The binder, a nanobody, covered a largely helical surface of the adhesin biosynthesis transcription regulatory protein. Charged and hydrophobic side chains lay close together there, bordered by a loop near the target's N terminus. All structures and binding outcomes described here were predicted by a model, and none was measured.

Target sequence: MNYLVQGNESAARLELLLKLTKIESEDIKAALHDHLVRGFKASHAAHINNVQQQNFVRAYKKLNSIAQIVEQIKELDWAHFKKQI

Starting binder sequence: EVQLVESGGGVVQPGGSLRLSCAASGFTISSYTMYWYRQAAGIERELIARIRPDGRTGYVDSVKGRFTISRDNSENTMYLQMNSLRAEDTGLYYCAKETFDELRVGAIYIWGQGTLVTVSS

In silico complex, binder last:
């Protein structure tokens, strides 16, 4: 399931998600920003940043799994919050 | 007022060259990531090239090796040198300035009016 959609992220949200990963390559991070914030197609984002497609796809999948976990945490937090109202 | 004015478009034969200009006013061109996009009839605008404040350039595969983006900060102008032009390069060419807002979803661009490039045999 895709929790991270092309062009549908803010720079601030992407920065926070990246902090939860071990992704260190500045080129890969720039490609993810180009894809998820600026809305470039995945192939363009990888190419314009000199990132191999398979490395980009691996990084995207990792970040997407982190985004899934964040959504699960938000669901638990919301359920807890409702019990205390 | 922020404005971008493209110029330099025209009619050229396949294999020819053109140099497009993007004159900026209302902001310092070297402070922002700047882009060239193009649009063929019936197709969405497509990214071609960009130049970052630090001067790093990037190109999509279809133009890499044929097109060169540059800027002259003293004239506040960005350029696109287009060589080895092909029929598929025909379209309306836009320059764009990125507007920074780290909290907004997506990117916001300010566009020029476009300059028409026609590559015909």

Numbering runs sequentially along each chain and follows no antibody scheme. Residues belong to the binder unless marked as the target's.

In the starting design, target Arg38 formed a hydrogen bond with Tyr35 and a salt bridge with Glu98, while Arg50 paired with target Asp34. CDR3 ran along target Asn8 to Ala12, and framework residues covered target Phe40, His44 and His47. Each trial mutated the template, meaning the best design up to that point, and was compared with it.

## Trial 1: positions 50, 58 and 104

p.Arg50Met/p.Gly58Val/p.Arg104His was predicted to impair binding. In CDR2, Arg50 had formed a salt bridge with target Asp34, hydrogen-bonded to target Asn49 and rested on target Ile48, despite the like charge of target Arg38 nearby. Gly58 had only grazed target Ile48, and Arg104 in CDR3 had skimmed target Glu9 to Ala11. The variant could not be placed reliably. Losing the salt bridge to a neutral methionine is a plausible cause, although the other mutations may have contributed. The starting design remained the template.

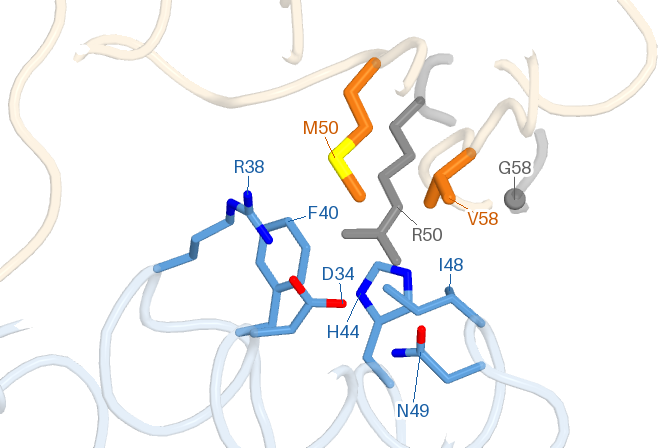
p.Arg50Met/p.Gly58Val near target Asp34, Arg38, Ile48 and Asn49, with old side chains in gray, new ones in orange and target residues in blue. Throughout, dashed lines are the polar contacts of just the one model drawn; a bond that most other predictions lack is treated as absent in the text.

## Trial 2: positions 59 and 107

Carrying p.Tyr59Gln/p.Ala107Leu, the nanobody was expected to be a far weaker binder than the template. Ala107 in CDR3 had lain against target Arg38 and shared a backbone hydrogen bond with target Val37, whereas Tyr59 in CDR2 had merely brushed target His47 and Ile48. No dependable complex emerged. Leucine may have been too bulky where the backbones approached so closely, but it was not tested alone.

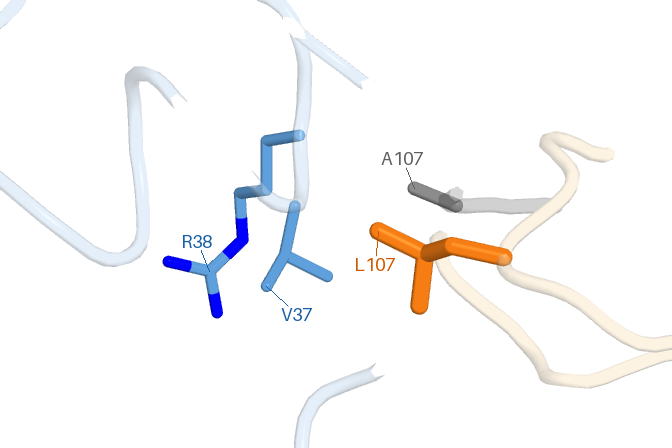
p.Ala107Leu overlaid on the template's pose beside target Val37 and Arg38.

## Trial 3: position 33

There was reason to expect that p.Thr33Tyr made binding to the target stronger. Thr33 in CDR1 had made no lasting contact, but tyrosine reached target Arg38 and lay against it. An aromatic ring offers a broad face to arginine's long side chain and flat charged group, which probably outweighed the loss of the backbone hydrogen bond between Ala107 and target Val37. This variant became the template.

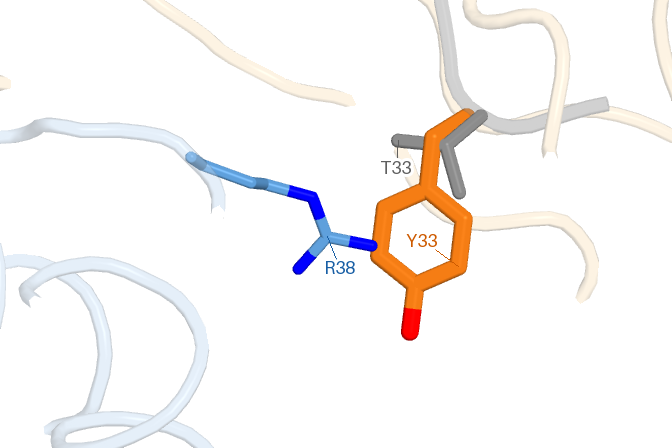
p.Thr33Tyr beside target Arg38.

## Trial 4: position 35

When the binder underwent p.Tyr35Ile, its complex with the target was predicted to form far less readily. Tyr35 in CDR1 had done two jobs, hydrogen-bonding to target Arg38 and pressing against target Phe40. With isoleucine, the model found no convincing arrangement. Isoleucine is hydrophobic but has neither ring nor hydroxyl, which suggests that hydrophobicity alone was not enough here.

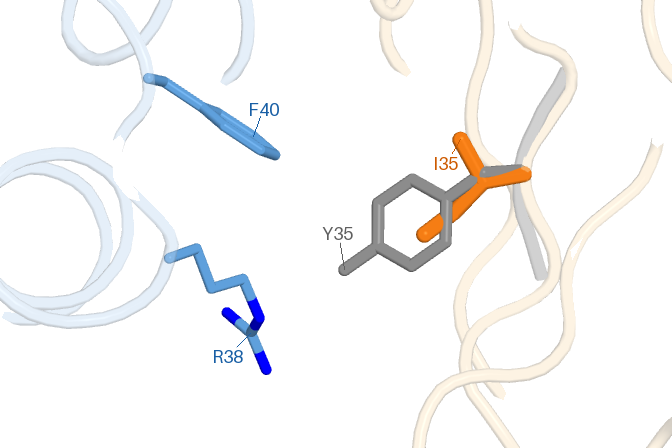
p.Tyr35Ile overlaid on the template's pose beside target Arg38 and Phe40.

## Trial 5: positions 102, 105 and 106

For p.Glu102Tyr/p.Val105Pro/p.Gly106Gln, all in CDR3, the model expected binding to rise. Tyr102 kept the backbone hydrogen bonds to target Ala11 and Ala12, packed against both and added a hydrogen bond to target Glu15, an acid that suits a hydroxyl better than another carboxylate. Pro105 covered target Asn8 and Glu9 as valine had, possibly stiffening the loop. Gln106 exchanged glycine's backbone bond to target Glu9 for one to target Val37, and also lay against target Gly7, hydrogen-bonding to its backbone.

Elsewhere, Leu47 gained contact with target Ile48, Phe100 met target His33, and Lys64 bonded to the backbone of target His47, while Ala107 left target Arg38. No single mutation could be credited, and all three were carried forward in the new template.

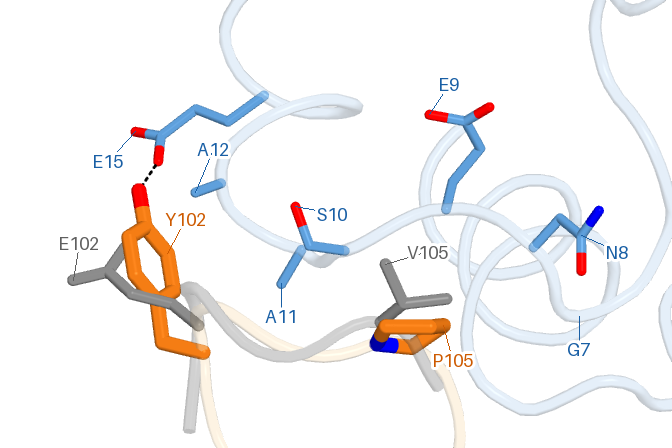
p.Glu102Tyr/p.Val105Pro along target Gly7 to Ala12 and Glu15.

## Trial 6: positions 50, 100 and 105

With p.Arg50Leu/p.Phe100Val/p.Pro105Asn in place, the binder was predicted to underperform the template by a wide margin. Its position on the target became uncertain. Leucine could not reproduce the salt bridge to target Asp34, valine offered less surface than the CDR3 phenylalanine that had spanned target Ala11, His33 and Val37, and asparagine replaced a rigid ring at target Asn8 and Glu9. Any of these could have mattered.

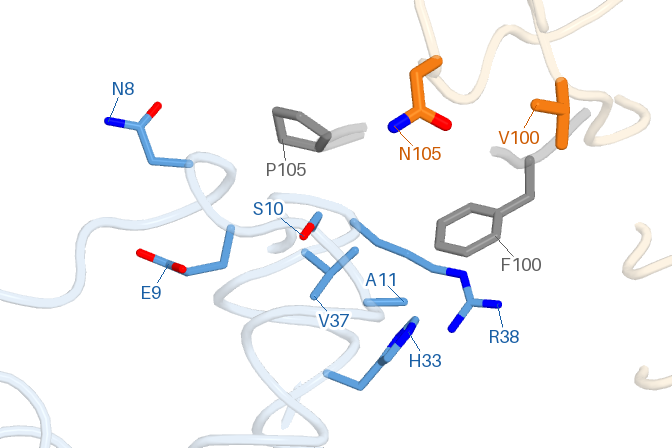
p.Phe100Val/p.Pro105Asn overlaid on the template's pose near target Asn8, Glu9, Ala11, His33 and Val37.

## Trial 7: positions 33, 59 and 105

p.Tyr33Lys/p.Tyr59Val/p.Pro105Asn was predicted to impair binding severely. No trustworthy structure showed the new contacts. Lysine put a positive charge where tyrosine had leaned on target Arg38, so repulsion is one possible cause, and losing proline's fit against target Asn8 and Glu9 is another. Tyr59 had been only at the fringe of the interface.

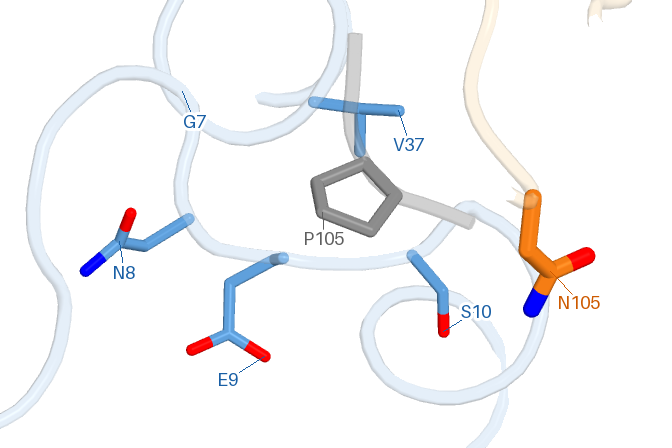
p.Pro105Asn overlaid on the template's pose near target Gly7 to Ser10 and Val37.

## Trial 8: positions 50 and 98

Carrying p.Arg50Tyr/p.Glu98Gly, the nanobody was expected to bind much more weakly than the template. The mutations removed the charged partners of both target Asp34 and target Arg38, and glycine left no side chain at CDR3 position 98 to lie against that arginine. The model could not settle on a binding mode. This fits a need for complementary charges, without showing which pair mattered more.

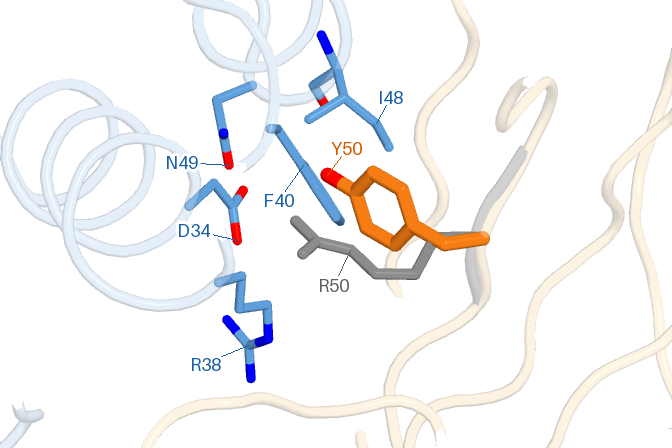
p.Arg50Tyr overlaid on the template's pose near target Asp34, Arg38, Ile48 and Asn49.

## Trial 9: positions 102, 105 and 109

There was reason to expect that p.Tyr102Pro/p.Pro105Val/p.Tyr109Phe made binding weaker. Pro102 kept none of tyrosine's contacts with target Ala11, Ala12 and Glu15, and Val105 sat on target Ser10 instead of target Asn8 and Glu9. Phe109, also in CDR3, packed against target Phe40, which tyrosine had only grazed. Tyr35 lost its hydrogen bond to target Arg38, and Phe100 left target Ala11 and His33, suggesting a wider shift that the new packing did not offset.

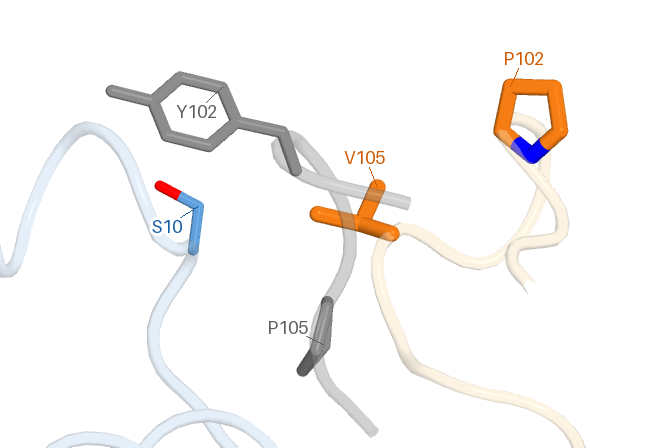
p.Tyr102Pro/p.Pro105Val near target Ser10, with the template overlaid on the variant's pose.

## Trial 10: positions 33, 35 and 98

After p.Tyr33Trp/p.Tyr35Ile/p.Glu98Trp, the complex was expected to form far less readily. All three original side chains had touched target Arg38, and their replacements lacked both the hydroxyl and the negative charge that had engaged it. The resulting geometry was unreliable. Ile35 had been very damaging alone, so the effect of the tryptophans could not be judged.

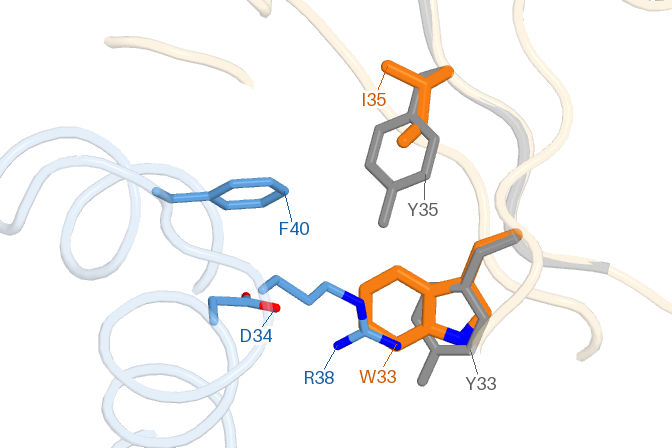
p.Tyr33Trp/p.Tyr35Ile overlaid on the template's pose near target Asp34, Arg38 and Phe40.

## Trial 11: positions 99, 100 and 102

For p.Thr99Asn/p.Phe100Leu/p.Tyr102Pro, the model expected binding to hold about level. CDR3 position 99 made no persistent contact before or after. Leu100 only skimmed target Ala11, His33 and Val37, where phenylalanine had packed, along with target Arg38. Pro102 retained backbone bonding to target Ala11 and Ala12 but lost tyrosine's packing and its bond to target Glu15. The contacts did not explain why these losses cost so little, and the template was kept.

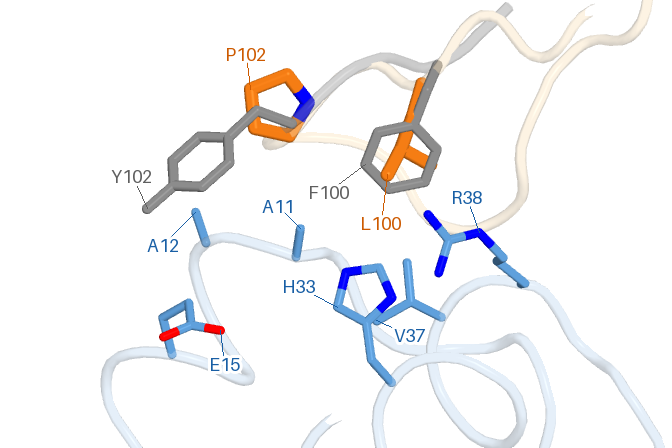
p.Phe100Leu/p.Tyr102Pro near target Ala11, Ala12, Glu15, His33 and Val37.

## Trial 12: positions 35 and 59

With p.Tyr35Asp/p.Tyr59Leu in place, the binder fell far short of the template in predicted binding. It could not be positioned with confidence. Aspartate might seem a good partner for target Arg38, but it is short and has no ring to lay against target Phe40. That is a likelier cause than altering the light contact of Tyr59 with target His47 and Ile48, though the two were not separated.

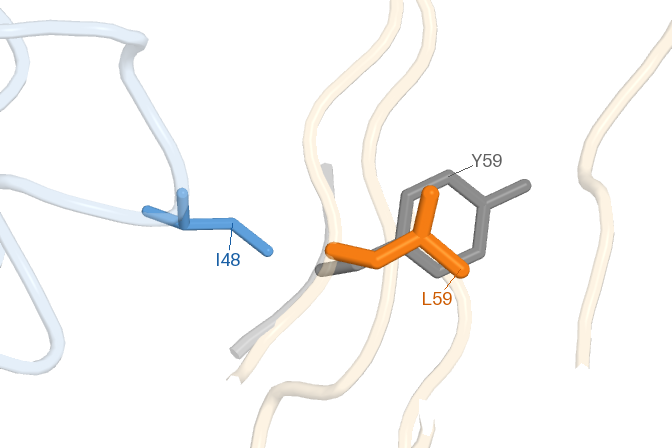
p.Tyr59Leu beside target Ile48.

## Trial 13: positions 35 and 109

p.Tyr35Trp/p.Tyr109Glu was expected to impair binding greatly. The new contacts could not be established. Tryptophan is aromatic, but it is larger than tyrosine and has no hydroxyl to offer target Arg38. Glutamate meanwhile introduced a charge where Tyr109 had brushed the hydrophobic target Phe40. Either mismatch may have contributed.

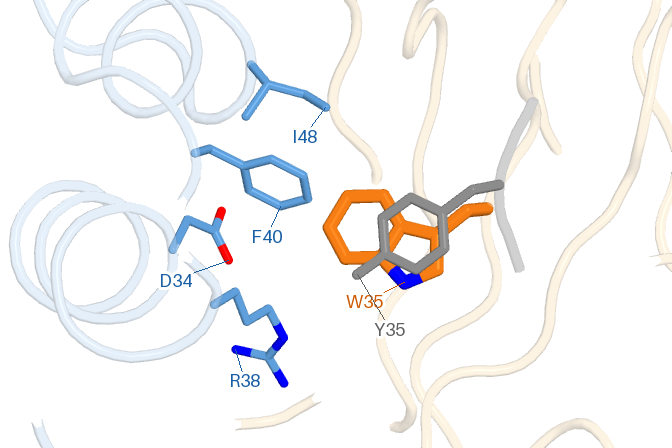
p.Tyr35Trp among target Asp34, Arg38, Phe40 and Ile48.

## Trial 14: positions 52 and 102

Carrying p.Arg52Trp/p.Tyr102Pro, the nanobody was modelled as a weaker binder than the template. Arg52 in CDR2 had no stable contact in this template, and tryptophan only just reached target Ile48 and Asn49. Pro102 preserved backbone bonding to target Ala11 and Ala12 without tyrosine's packing or its bond to target Glu15. Those losses may have counted, although they had been tolerated in trial 11.

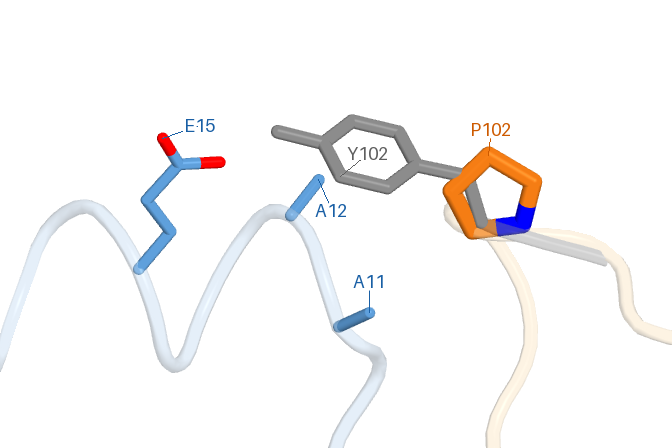
p.Tyr102Pro beside target Ala11, Ala12 and Glu15.

## Trial 15: positions 102 and 105

There was reason to expect that p.Tyr102Pro/p.Pro105Val weakened binding. Val105 covered target Asn8 and Glu9 as proline had, while Pro102 again kept only the backbone bonding. Gln106 lost its hydrogen bond to target Gly7. Moving the proline along CDR3 may have altered the loop's preferred shape enough to disturb an unmutated neighbor.

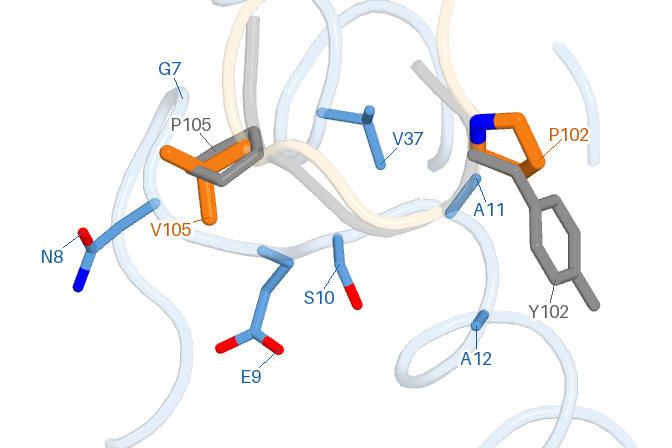
p.Tyr102Pro/p.Pro105Val along target Gly7 to Ala12 and Val37.

## Trial 16: position 109

When the binder underwent p.Tyr109Val, its complex was predicted to form less readily. Tyr109 had touched target Phe40 only lightly, and valine made no consistent contact. So small a change hardly explained the result, though a large ring here may have helped to support CDR3.

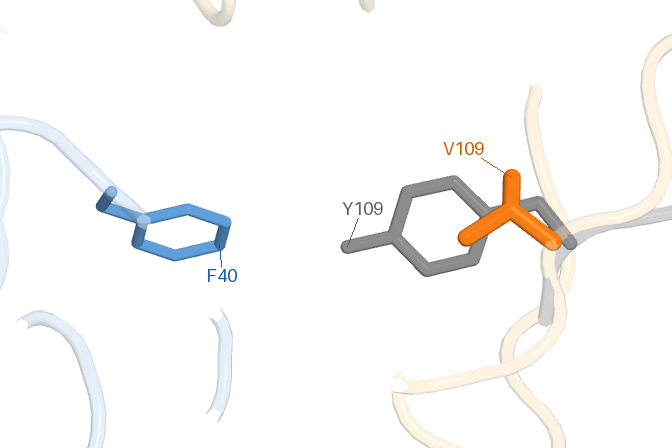
p.Tyr109Val beside target Phe40.

## Trial 17: positions 59, 104 and 105

For p.Tyr59His/p.Arg104Tyr/p.Pro105Met, the model expected binding to fall sharply. His59 stayed in marginal contact with target His47 and Ile48. Tyr104 lost arginine's faint contact with target Glu9 and Ser10, and Met105 lost proline's packing against target Asn8 and Glu9. Phe100 also parted from target Ala11, His33 and Val37, suggesting that this stretch of CDR3 had lifted away.

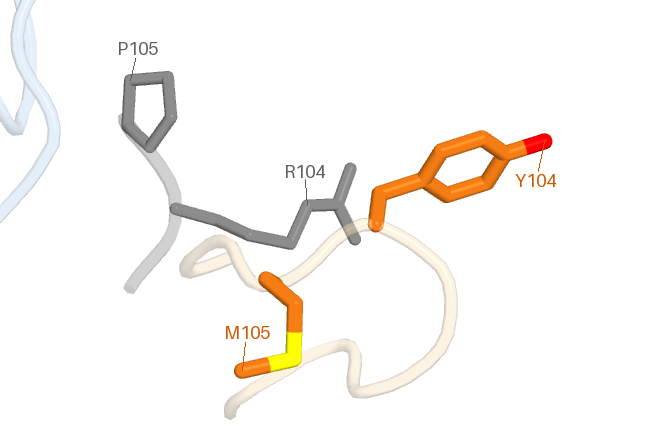
p.Arg104Tyr/p.Pro105Met, with the template overlaid on the variant's pose.

## Trial 18: position 102

With p.Tyr102Pro alone in place, the binder was predicted to underperform the template badly. Pro102 had no steady hold on target Ala11, Ala12 or Glu15. Tyr35 also lost its bond to target Arg38, and Phe100 left target Ala11 and His33. Proline restricts the backbone and lacks an amide hydrogen, which may have made the loop harder to seat. Yet it had cost less, or almost nothing, in combinations, so its effect apparently depended on the rest of the binder.

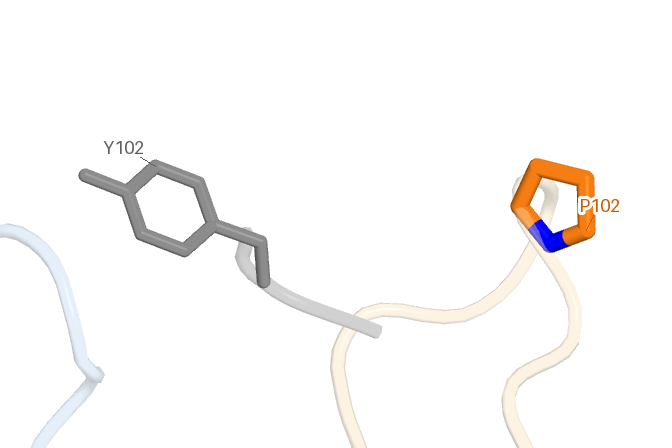
p.Tyr102Pro, with the template overlaid on the variant's pose.

## Trial 19: positions 59 and 100

p.Tyr59Arg/p.Phe100Leu was predicted to improve binding. Arg59 brushed target His47 and Ile48 as tyrosine had, and just reached target Asn50. Leu100 still packed against target Val37 but no longer against target Ala11 or His33, and Lys64 lost hydrogen bonds to target His47 and Asn50. These contacts did not account for the gain, and neither mutation was tested alone. The variant became the template.

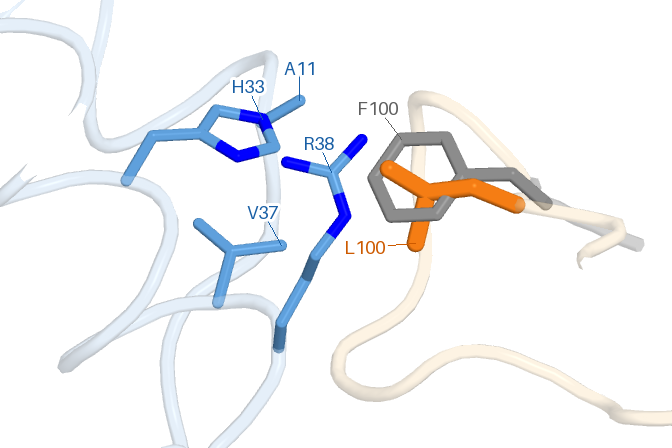
p.Phe100Leu among target Ala11, His33, Val37 and Arg38.

## The best design and what the target favored

The design from trial 19 ranked highest and was predicted to bind far better than the start. It carried p.Thr33Tyr/p.Tyr59Arg/p.Phe100Leu/p.Glu102Tyr/p.Val105Pro/p.Gly106Gln. Its interface was modelled with confidence and also included a salt bridge from Arg56 in CDR2 to target Asp27.

Best binder sequence: EVQLVESGGGVVQPGGSLRLSCAASGFTISSYYMYWYRQAAGIERELIARIRPDGRTGRVDSVKGRFTISRDNSENTMYLQMNSLRAEDTGLYYCAKETLDYLRPQAIYIWGQGTLVTVSS

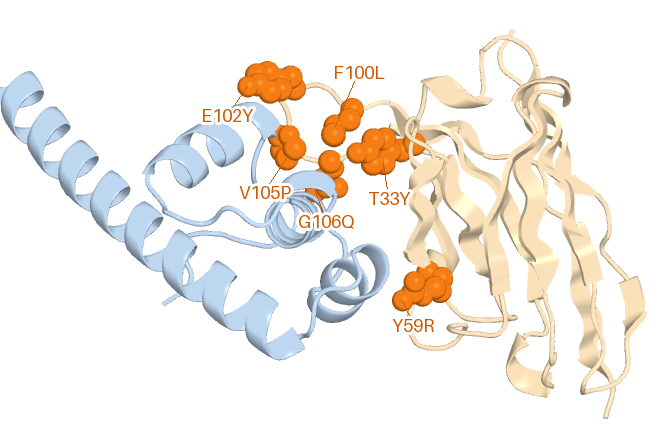
The whole final complex, with the target in pale blue, the binder in pale orange and side chains that differ from the start as orange spheres.

The predictions favored a binder that surrounded target Arg38 with a tyrosine ring at position 33, a glutamate at 98 and a tyrosine at 35 that also met target Phe40. They favored arginine at 50, opposite target Asp34, although it was only ever replaced alongside other residues. Framework Leu47, Val60 and Asp61 covered the adjoining surface and were never varied.

In CDR3, the preferred combination was tyrosine at 102 for target Ala11, Ala12 and Glu15, proline at 105 for target Asn8 and Glu9, and glutamine at 106 for target Gly7. A hydrophobic side chain at 100 covered target Val37, with leucine doing best when paired with Arg59, and tyrosine was preferred to valine at 109.

The predictions argued against replacing Tyr35, whether with an aliphatic, an acidic or a larger aromatic residue, and against removing the charges at 50 and 98. Proline at 102 was risky, and every variant that gave up Pro105 ranked lower, though each also carried other mutations.